# Nanobody replacements against a MoaD/ThiS family protein

The target is a MoaD/ThiS family protein from Bacillota.

Target sequence: MQVRVKPVSYLKKYLPEGEKVMVKELTAPVTVAELLALCGFPEELQPLVTVNGRRKKLDYRVADGDEILIAPPAAGG

Starting nanobody, numbered sequentially along the chain: QVQLQESGGGLVQPGGSLRLSCAASGTDLSRNGLGWYRQAPGKERELVASILSSGDIVYAESVEGRFTISRDNVKNTLYLQMNSLKPEDTAMYYCRDFITRSWGQGTQVTVSS

Here is the predicted structure of the unmutated complex.
Amino acid sequence: MQVRVKPVSYLKKYLPEGEKVMVKELTAPVTVAELLALCGFPEELQPLVTVNGRRKKLDYRVADGDEILIAPPAAGG
Amino acid sequence: QVQLQESGGGLVQPGGSLRLSCAASGTDLSRNGLGWYRQAPGKERELVASILSSGDIVYAESVEGRFTISRDNVKNTLYLQMNSLKPEDTAMYYCRDFITRSWGQGTQVTVSS
Repeated sequence: MQVRVKPVSYLKKYLPEGEKVMVKELTAPVTVAELLALCGFPEELQPLVTVNGRRKKLDYRVADGDEILIAPPAAGG
Repeated sequence: QVQLQESGGGLVQPGGSLRLSCAASGTDLSRNGLGWYRQAPGKERELVASILSSGDIVYAESVEGRFTISRDNVKNTLYLQMNSLKPEDTAMYYCRDFITRSWGQGTQVTVSS
């Protein structure tokens, strides 16, 4: 299965050079938390995450073909 | 409460081997994604090996072919077998449960002649 992880705003600095998204090949669903670790985001980061345009939490299990957007944490937190 | 305890670090010569262990309590490592991170002086922690909840195993390019991650679900323990160690592998090594986001206290690995 394959998922696409798209960091936005200042989080784009974690993309590989020349890439606009991270594509992850998986044998089965994983959690959002696992994807964040694989993508190399800082351990203290608490990003806003959407999957196919809907907000999800760290324990959500992704599905084949999911488009995952990672945005900076909300202000005022 | 979740507790992670790393062990197995030490001083070795280049080309040597070490096996790290991470014993867990208060969490079930078999259902969560697990990883080994390392942090060298003056550097950020980096993920070097992981077992995902899917069963997928992922290594950083710098350690692939030399390090092997494994898990013993009966002992609730994560392992990292490190072979062909290089001075660049010198770091504090940490295990992590990705769901609980818990860290252990770390075990020092020093590769020096």

Nothing here is measured: all structures and effects on binding are model predictions.

## 1. Positions 33, 52 and 53

The first candidate changes the nanobody's G to Y at position 33 (CDR1), L to D at 52 and S to F at 53 (both CDR2). G33 grazes target E34, L52 rests against target V30, E34 and L38, and S53 hydrogen-bonds to target E34 and R61.

The candidate is far less likely to bind, by the model. No reliable pose emerges, perhaps because aspartate suits the largely hydrophobic patch poorly and phenylalanine lacks serine's hydroxyl.

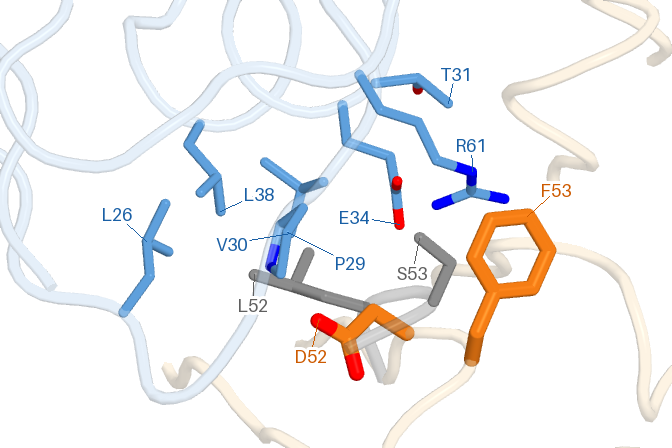
S53F and L52D overlaid on the earlier pose near target V30, E34 and R61, with old side chains gray, new ones orange and target residues blue. Here and below, any dashes link polar atoms that lie close in one sampled model; only those that persist from model to model count as bonds in the text.

## 2. Positions 52, 56 and 101

Alongside L to Q at position 52 come D to Y at 56 (CDR2) and R to F at 101 (CDR3). D56 contacts target L26 and hydrogen-bonds to target T27, while R101 bonds to the backbone of target E43.

The combination is expected to reduce affinity greatly. Its placement is uncertain, and lost hydrogen bonds may contribute.

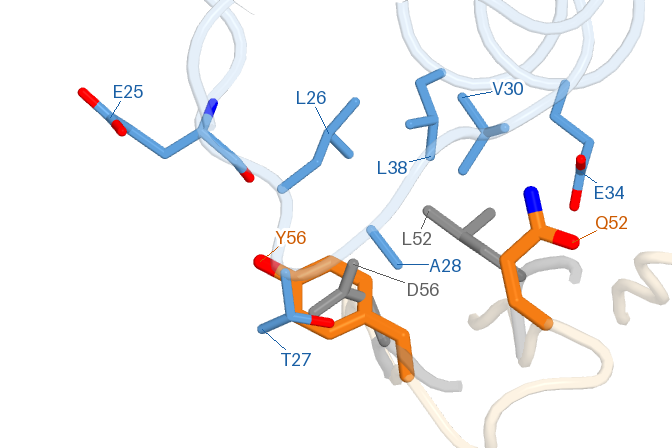
D56Y and L52Q overlaid on the earlier pose near target T27 and V30.

## 3. Positions 33, 56 and 96

The replacements are G to Y at position 33, D to G at 56 and R to E at 96 (CDR3), where arginine lies against target E43.

By the model, binding becomes much less likely, with no dependable pose. Glutamate could repel target E43, and glycine has no side chain to offer target T27.

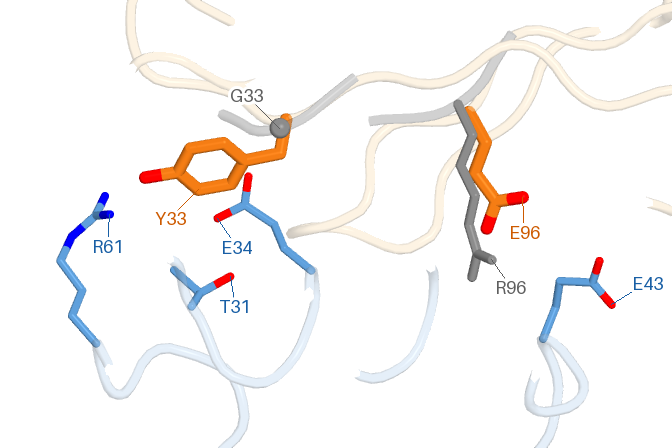
G33Y and R96E overlaid on the earlier pose near target E34 and E43.

## 4. Positions 33, 52 and 101

This candidate takes G to S at position 33, L to R at 52 and R to Q at 101, altering residues that meet target E34, V30 and E43, respectively.

A large reduction in affinity is expected. The model cannot place it confidently; burying arginine against hydrophobic residues may be costly.

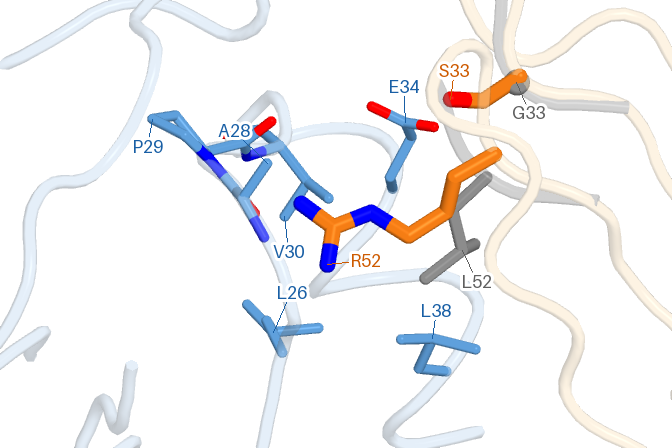
L52R and G33S overlaid on the earlier pose near target V30, E34 and L38.

## 5. Positions 56, 98 and 101

D to S at position 56 accompanies F to I at 98 and R to I at 101. In CDR3, F98 lies against E34 and A37 of a target helix.

The model finds binding far less likely and gives no trustworthy pose. Serine may be too short to preserve aspartate's bonds to target T27.

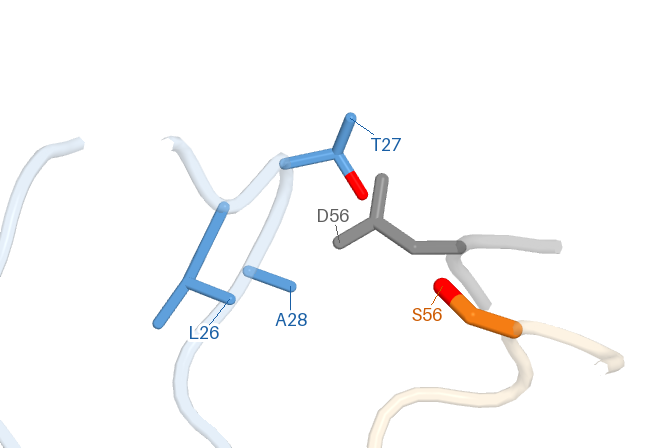
D56S beside target L26, T27 and A28.

## 6. Positions 31, 57 and 58

Here the replacements are R to T at position 31 (CDR1), I to T at 57 and V to N at 58 (both CDR2). R31 brushes target R61, I57 has no lasting contact, and V58 leans on target L38.

These are expected to reduce affinity. The pose is unresolved, and such sparse original contacts do not explain why.

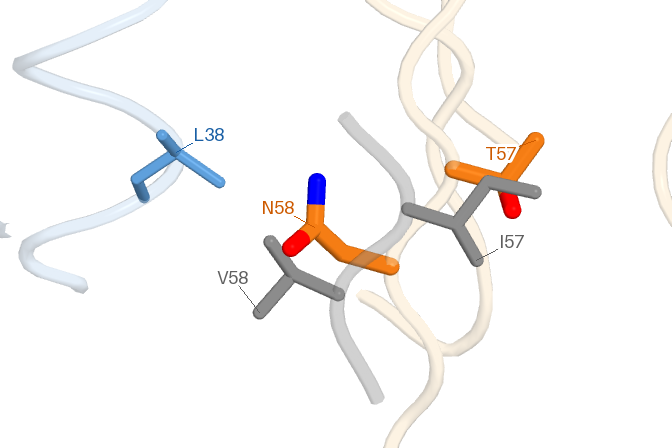
V58N and I57T near target L38.

## 7. Positions 52, 54 and 56

CDR2 receives L to G at position 52, S to D at 54 and D to E at 56. S54 sits against target A28, between the loop residues its neighbours contact.

This candidate is much less likely to bind, by the model, and lacks a convincing pose. Glycine probably leaves a gap over target V30.

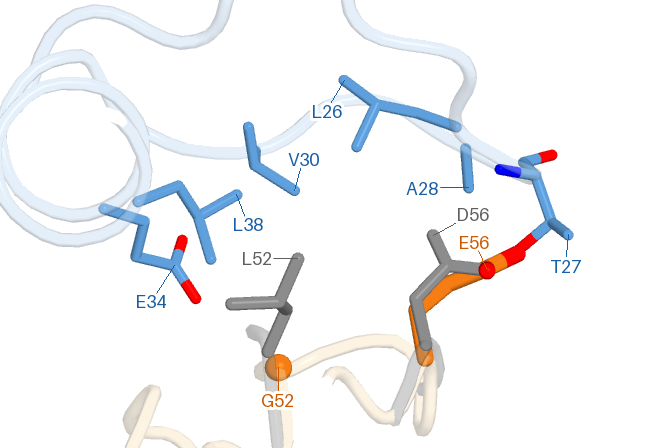
D56E and L52G overlaid on the earlier pose near target T27, V30 and L38.

## 8. Positions 50, 96 and 101

S to L at position 50 (CDR2) joins R to D at 96 and R to W at 101. S50 skims target L38, and both arginines meet target E43.

Expected affinity falls steeply, and no pose is credible. Aspartate facing the acidic target loop is a plausible cause.

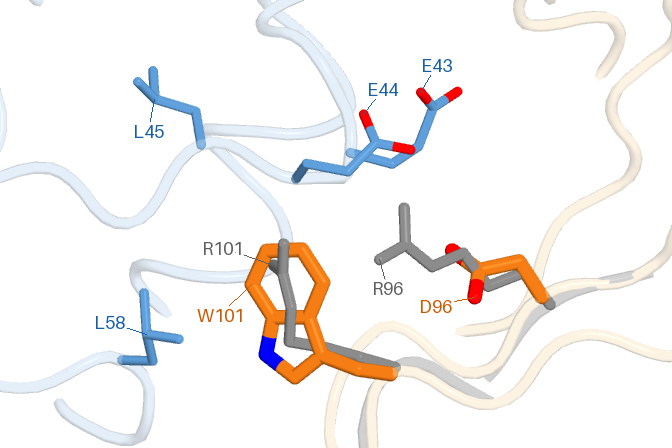
R101W and R96D overlaid on the earlier pose near target E43 and E44.

## 9. Positions 33, 53 and 101

The candidate combines G to L at position 33, S to R at 53 and R to L at 101. G33 and S53 meet target E34, and R101 meets target E43.

Binding is far less likely, by the model, which settles on no pose. Larger residues may crowd target E34, and R53 could repel target R61.

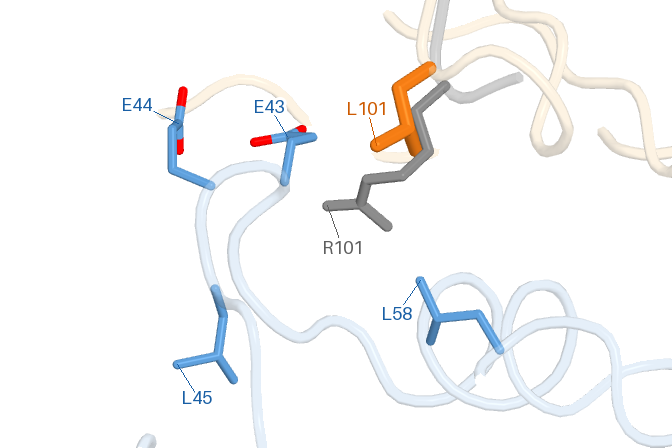
R101L overlaid on the earlier pose near target E43, L45 and L58.

## 10. Position 101

R to L at position 101 is now made alone, at the residue that hydrogen-bonds to the backbone of target E43.

The replacement is expected to enhance affinity and yields the best design so far. L101 lightly touches target A33 and L58, a hydrophobic match that seems too faint to explain the gain fully. The preceding candidate's loss therefore probably arises at nanobody positions 33 or 53.

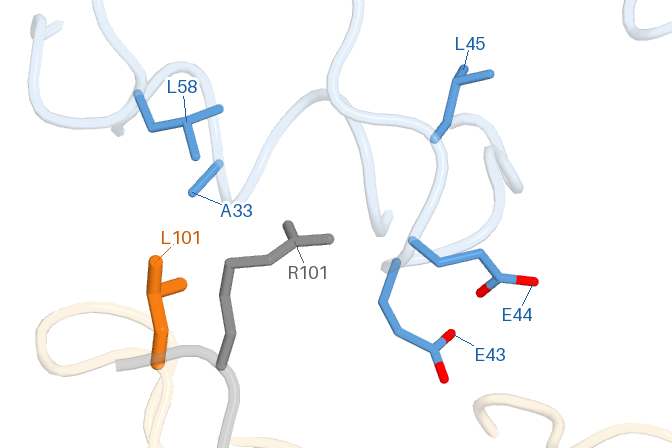
R101L near target A33, E43 and L58.

## 11. Positions 52, 53 and 56

With L101 retained, the replacements are L to S at position 52, S to L at 53 and D to E at 56. L52 covers target V30 and L38, S53 bonds to target E34 and R61, and D56 to target T27.

The model rates binding much less likely and offers no firm pose. Exchanging leucine and serine probably mismatches both the hydrophobic and the polar site.

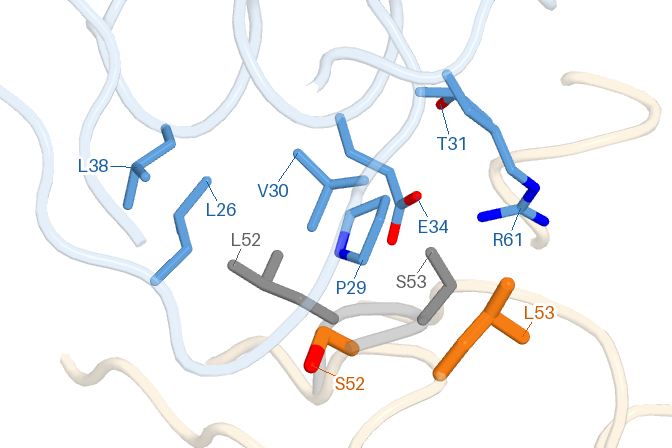
S53L and L52S overlaid on the earlier pose near target V30, E34 and R61.

## 12. Positions 52, 54 and 99

L to E at position 52 comes with S to T at 54 and I to V at 99 (CDR3). The old residues touch target V30 and L38, target A28, and, faintly, target T31 and R61, respectively.

Affinity is expected to drop sharply, and placement is unreliable. The likeliest cause is the new charge beside a hydrophobic patch and target E34.

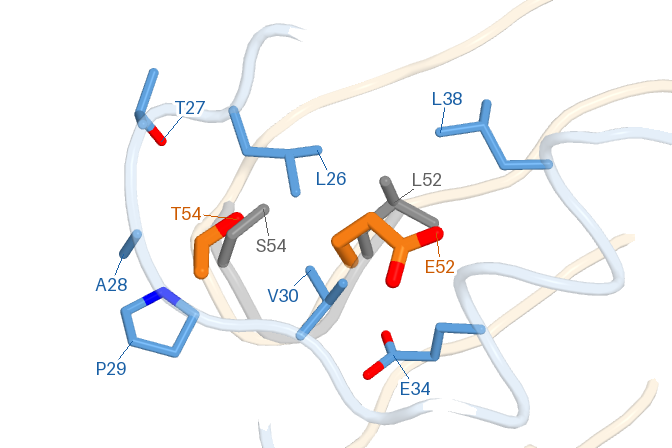
L52E and S54T overlaid on the earlier pose near target A28, V30 and E34.

## 13. Positions 54, 96 and 98

This candidate has S to I at position 54, R to L at 96 and F to Q at 98, whose original residues rest on target A28, E43 and the E34/A37 pair.

It is far less likely to bind, by the model, with no clear pose. Losing both a complementary charge and hydrophobic cover for the helix may be responsible.

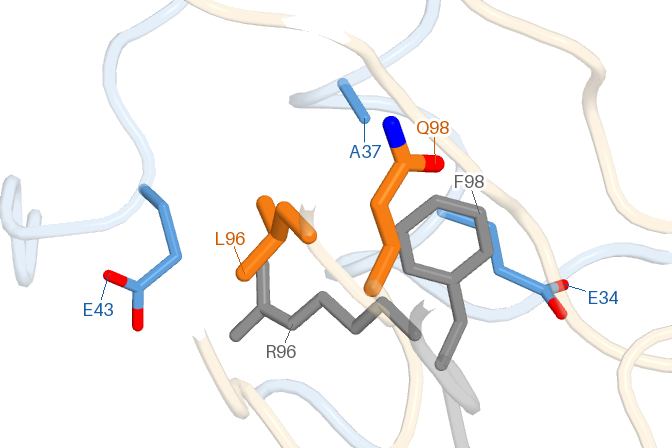
F98Q and R96L near target E34, A37 and E43.

## 14. Position 34

The sole replacement is L to M at nanobody position 34, a CDR1 residue without persistent target contact.

Expected affinity is essentially unchanged, and the replacement is not kept. Methionine also makes no lasting contact, which probably explains the neutral result.

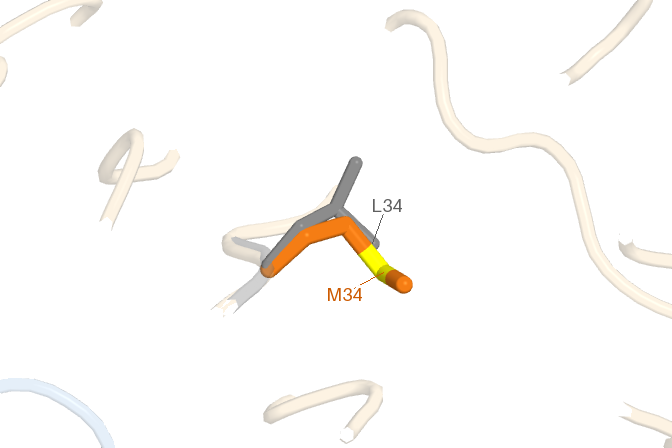
L34M, with no target residue close enough to draw.

## 15. Positions 54, 56 and 101

S to W at position 54 is paired with D to Q at 56 and L to V at 101. S54 and D56 meet target A28 and T27, while L101 grazes target A33 and L58.

A large loss of affinity is expected. No pose is secure; tryptophan may be too bulky beside the target loop.

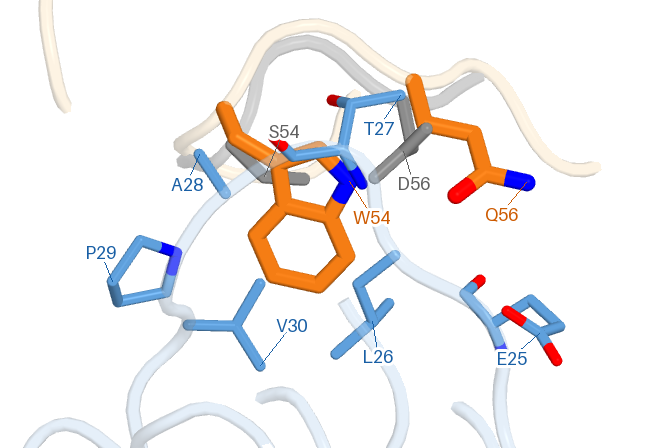
S54W and D56Q overlaid on the earlier pose near target T27 and A28.

## 16. Positions 58, 98 and 101

The replacements are V to S at position 58, F to L at 98 and L to R at 101. V58 contacts target L38, F98 covers target E34 and A37, and L101 brushes target A33 and L58.

This candidate is far more likely to bind, by the model, and becomes the best design so far, carrying all three forward. S58 only skims target L38, L98 keeps the helix contacts, and R101 now hydrogen-bonds to the backbone of target L45.

Elsewhere, R96 gains a bond to the backbone of target E43, D56 and I99 settle against target L26 and T31, and framework L47 leaves target A37. The smaller residues at 58 and 98 may let CDR3 seat better, though neither is tested alone.

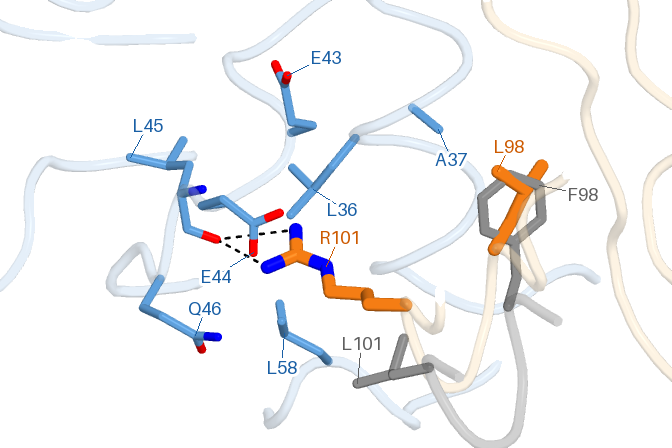
F98L and L101R near target A37, E43 and L45.

## 17. Position 101

R to V at position 101 alters the residue bonded to the backbone of target L45.

This is expected to reduce affinity greatly. V101 only grazes target E43, R96 loses its bond to that residue's backbone, and L98 and I99 lose contact with target E34 and T31, respectively. Arginine apparently steadies CDR3 in this setting, although leucine outperforms it in the starting one.

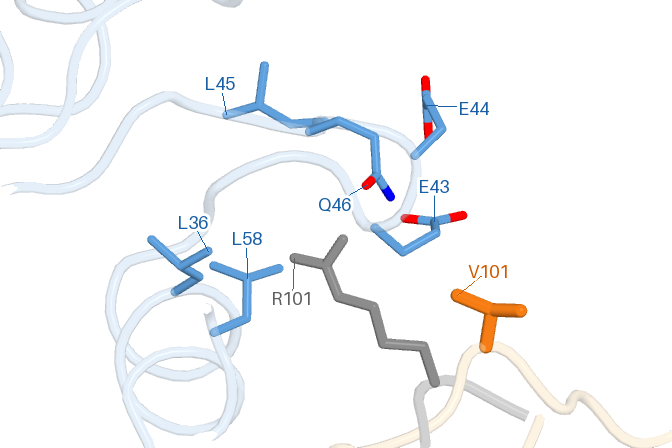
R101V near target E43, L45 and Q46.

## 18. Positions 50, 54 and 98

The candidate takes S to T at position 50, S to D at 54 and L to T at 98. The serines meet target L38 (lightly) and A28, and L98 covers target E34 and A37.

By the model, it is much less likely to bind. Its pose is indeterminate; shorter, more polar threonine may cover the helix poorly.

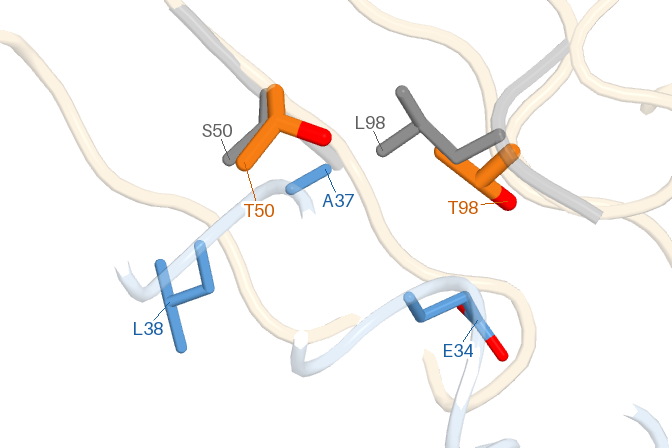
L98T and S50T overlaid on the earlier pose near target E34, A37 and L38.

## 19. Positions 52, 99 and 101

L to R at position 52 accompanies I to P at 99 and R to H at 101. L52 contacts target V30, I99 target T31 and E34, and R101 the backbone of target L45.

Expected affinity declines greatly, leaving no reliable pose. Proline may distort CDR3, and histidine may fall short of the target backbone.

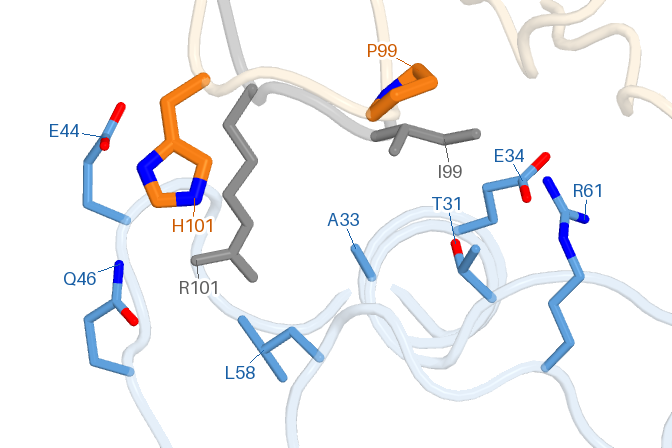
R101H and I99P overlaid on the earlier pose near target T31, E34 and Q46.

## What the predictions favor

Candidate 16 is the overall best. It differs from the start by V to S at position 58 and F to L at 98, has a confidently modelled interface, and is expected to enhance affinity greatly.

Final nanobody: QVQLQESGGGLVQPGGSLRLSCAASGTDLSRNGLGWYRQAPGKERELVASILSSGDISYAESVEGRFTISRDNVKNTLYLQMNSLKPEDTAMYYCRDLITRSWGQGTQVTVSS

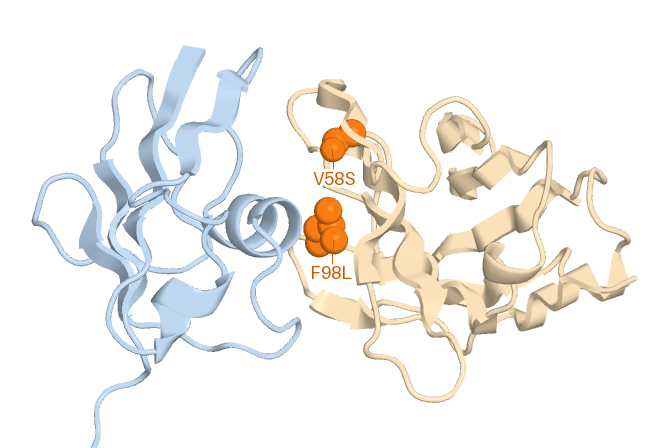
The final complex, with the target pale blue, the nanobody pale orange and side chains that differ from the start as orange spheres.

In CDR2, the predictions favor hydrophobic L52 against target V30, small polar S53 bonded to target E34 and R61, compact S54 beside target A28, and D56 bonded to target T27. In CDR3, hydrophobic L98 and I99 cover target T31, E34 and A37, with L98 favored together with a small serine at 58.

The target's acidic loop suits positive charge and hydrogen-bond donors. R96 bonds to the backbone of target E43 and forms a salt bridge with target E44, framework W103 contacts both, and R101 reaches the backbone of target L45.

The predictions discourage valine at nanobody position 101 in this setting. More tentatively, since these replacements are only tested in groups, they argue against polar or charged residues at 52, bulk at 33, 53 or 54, replacing D56, acids at 96 and polar residues at 98.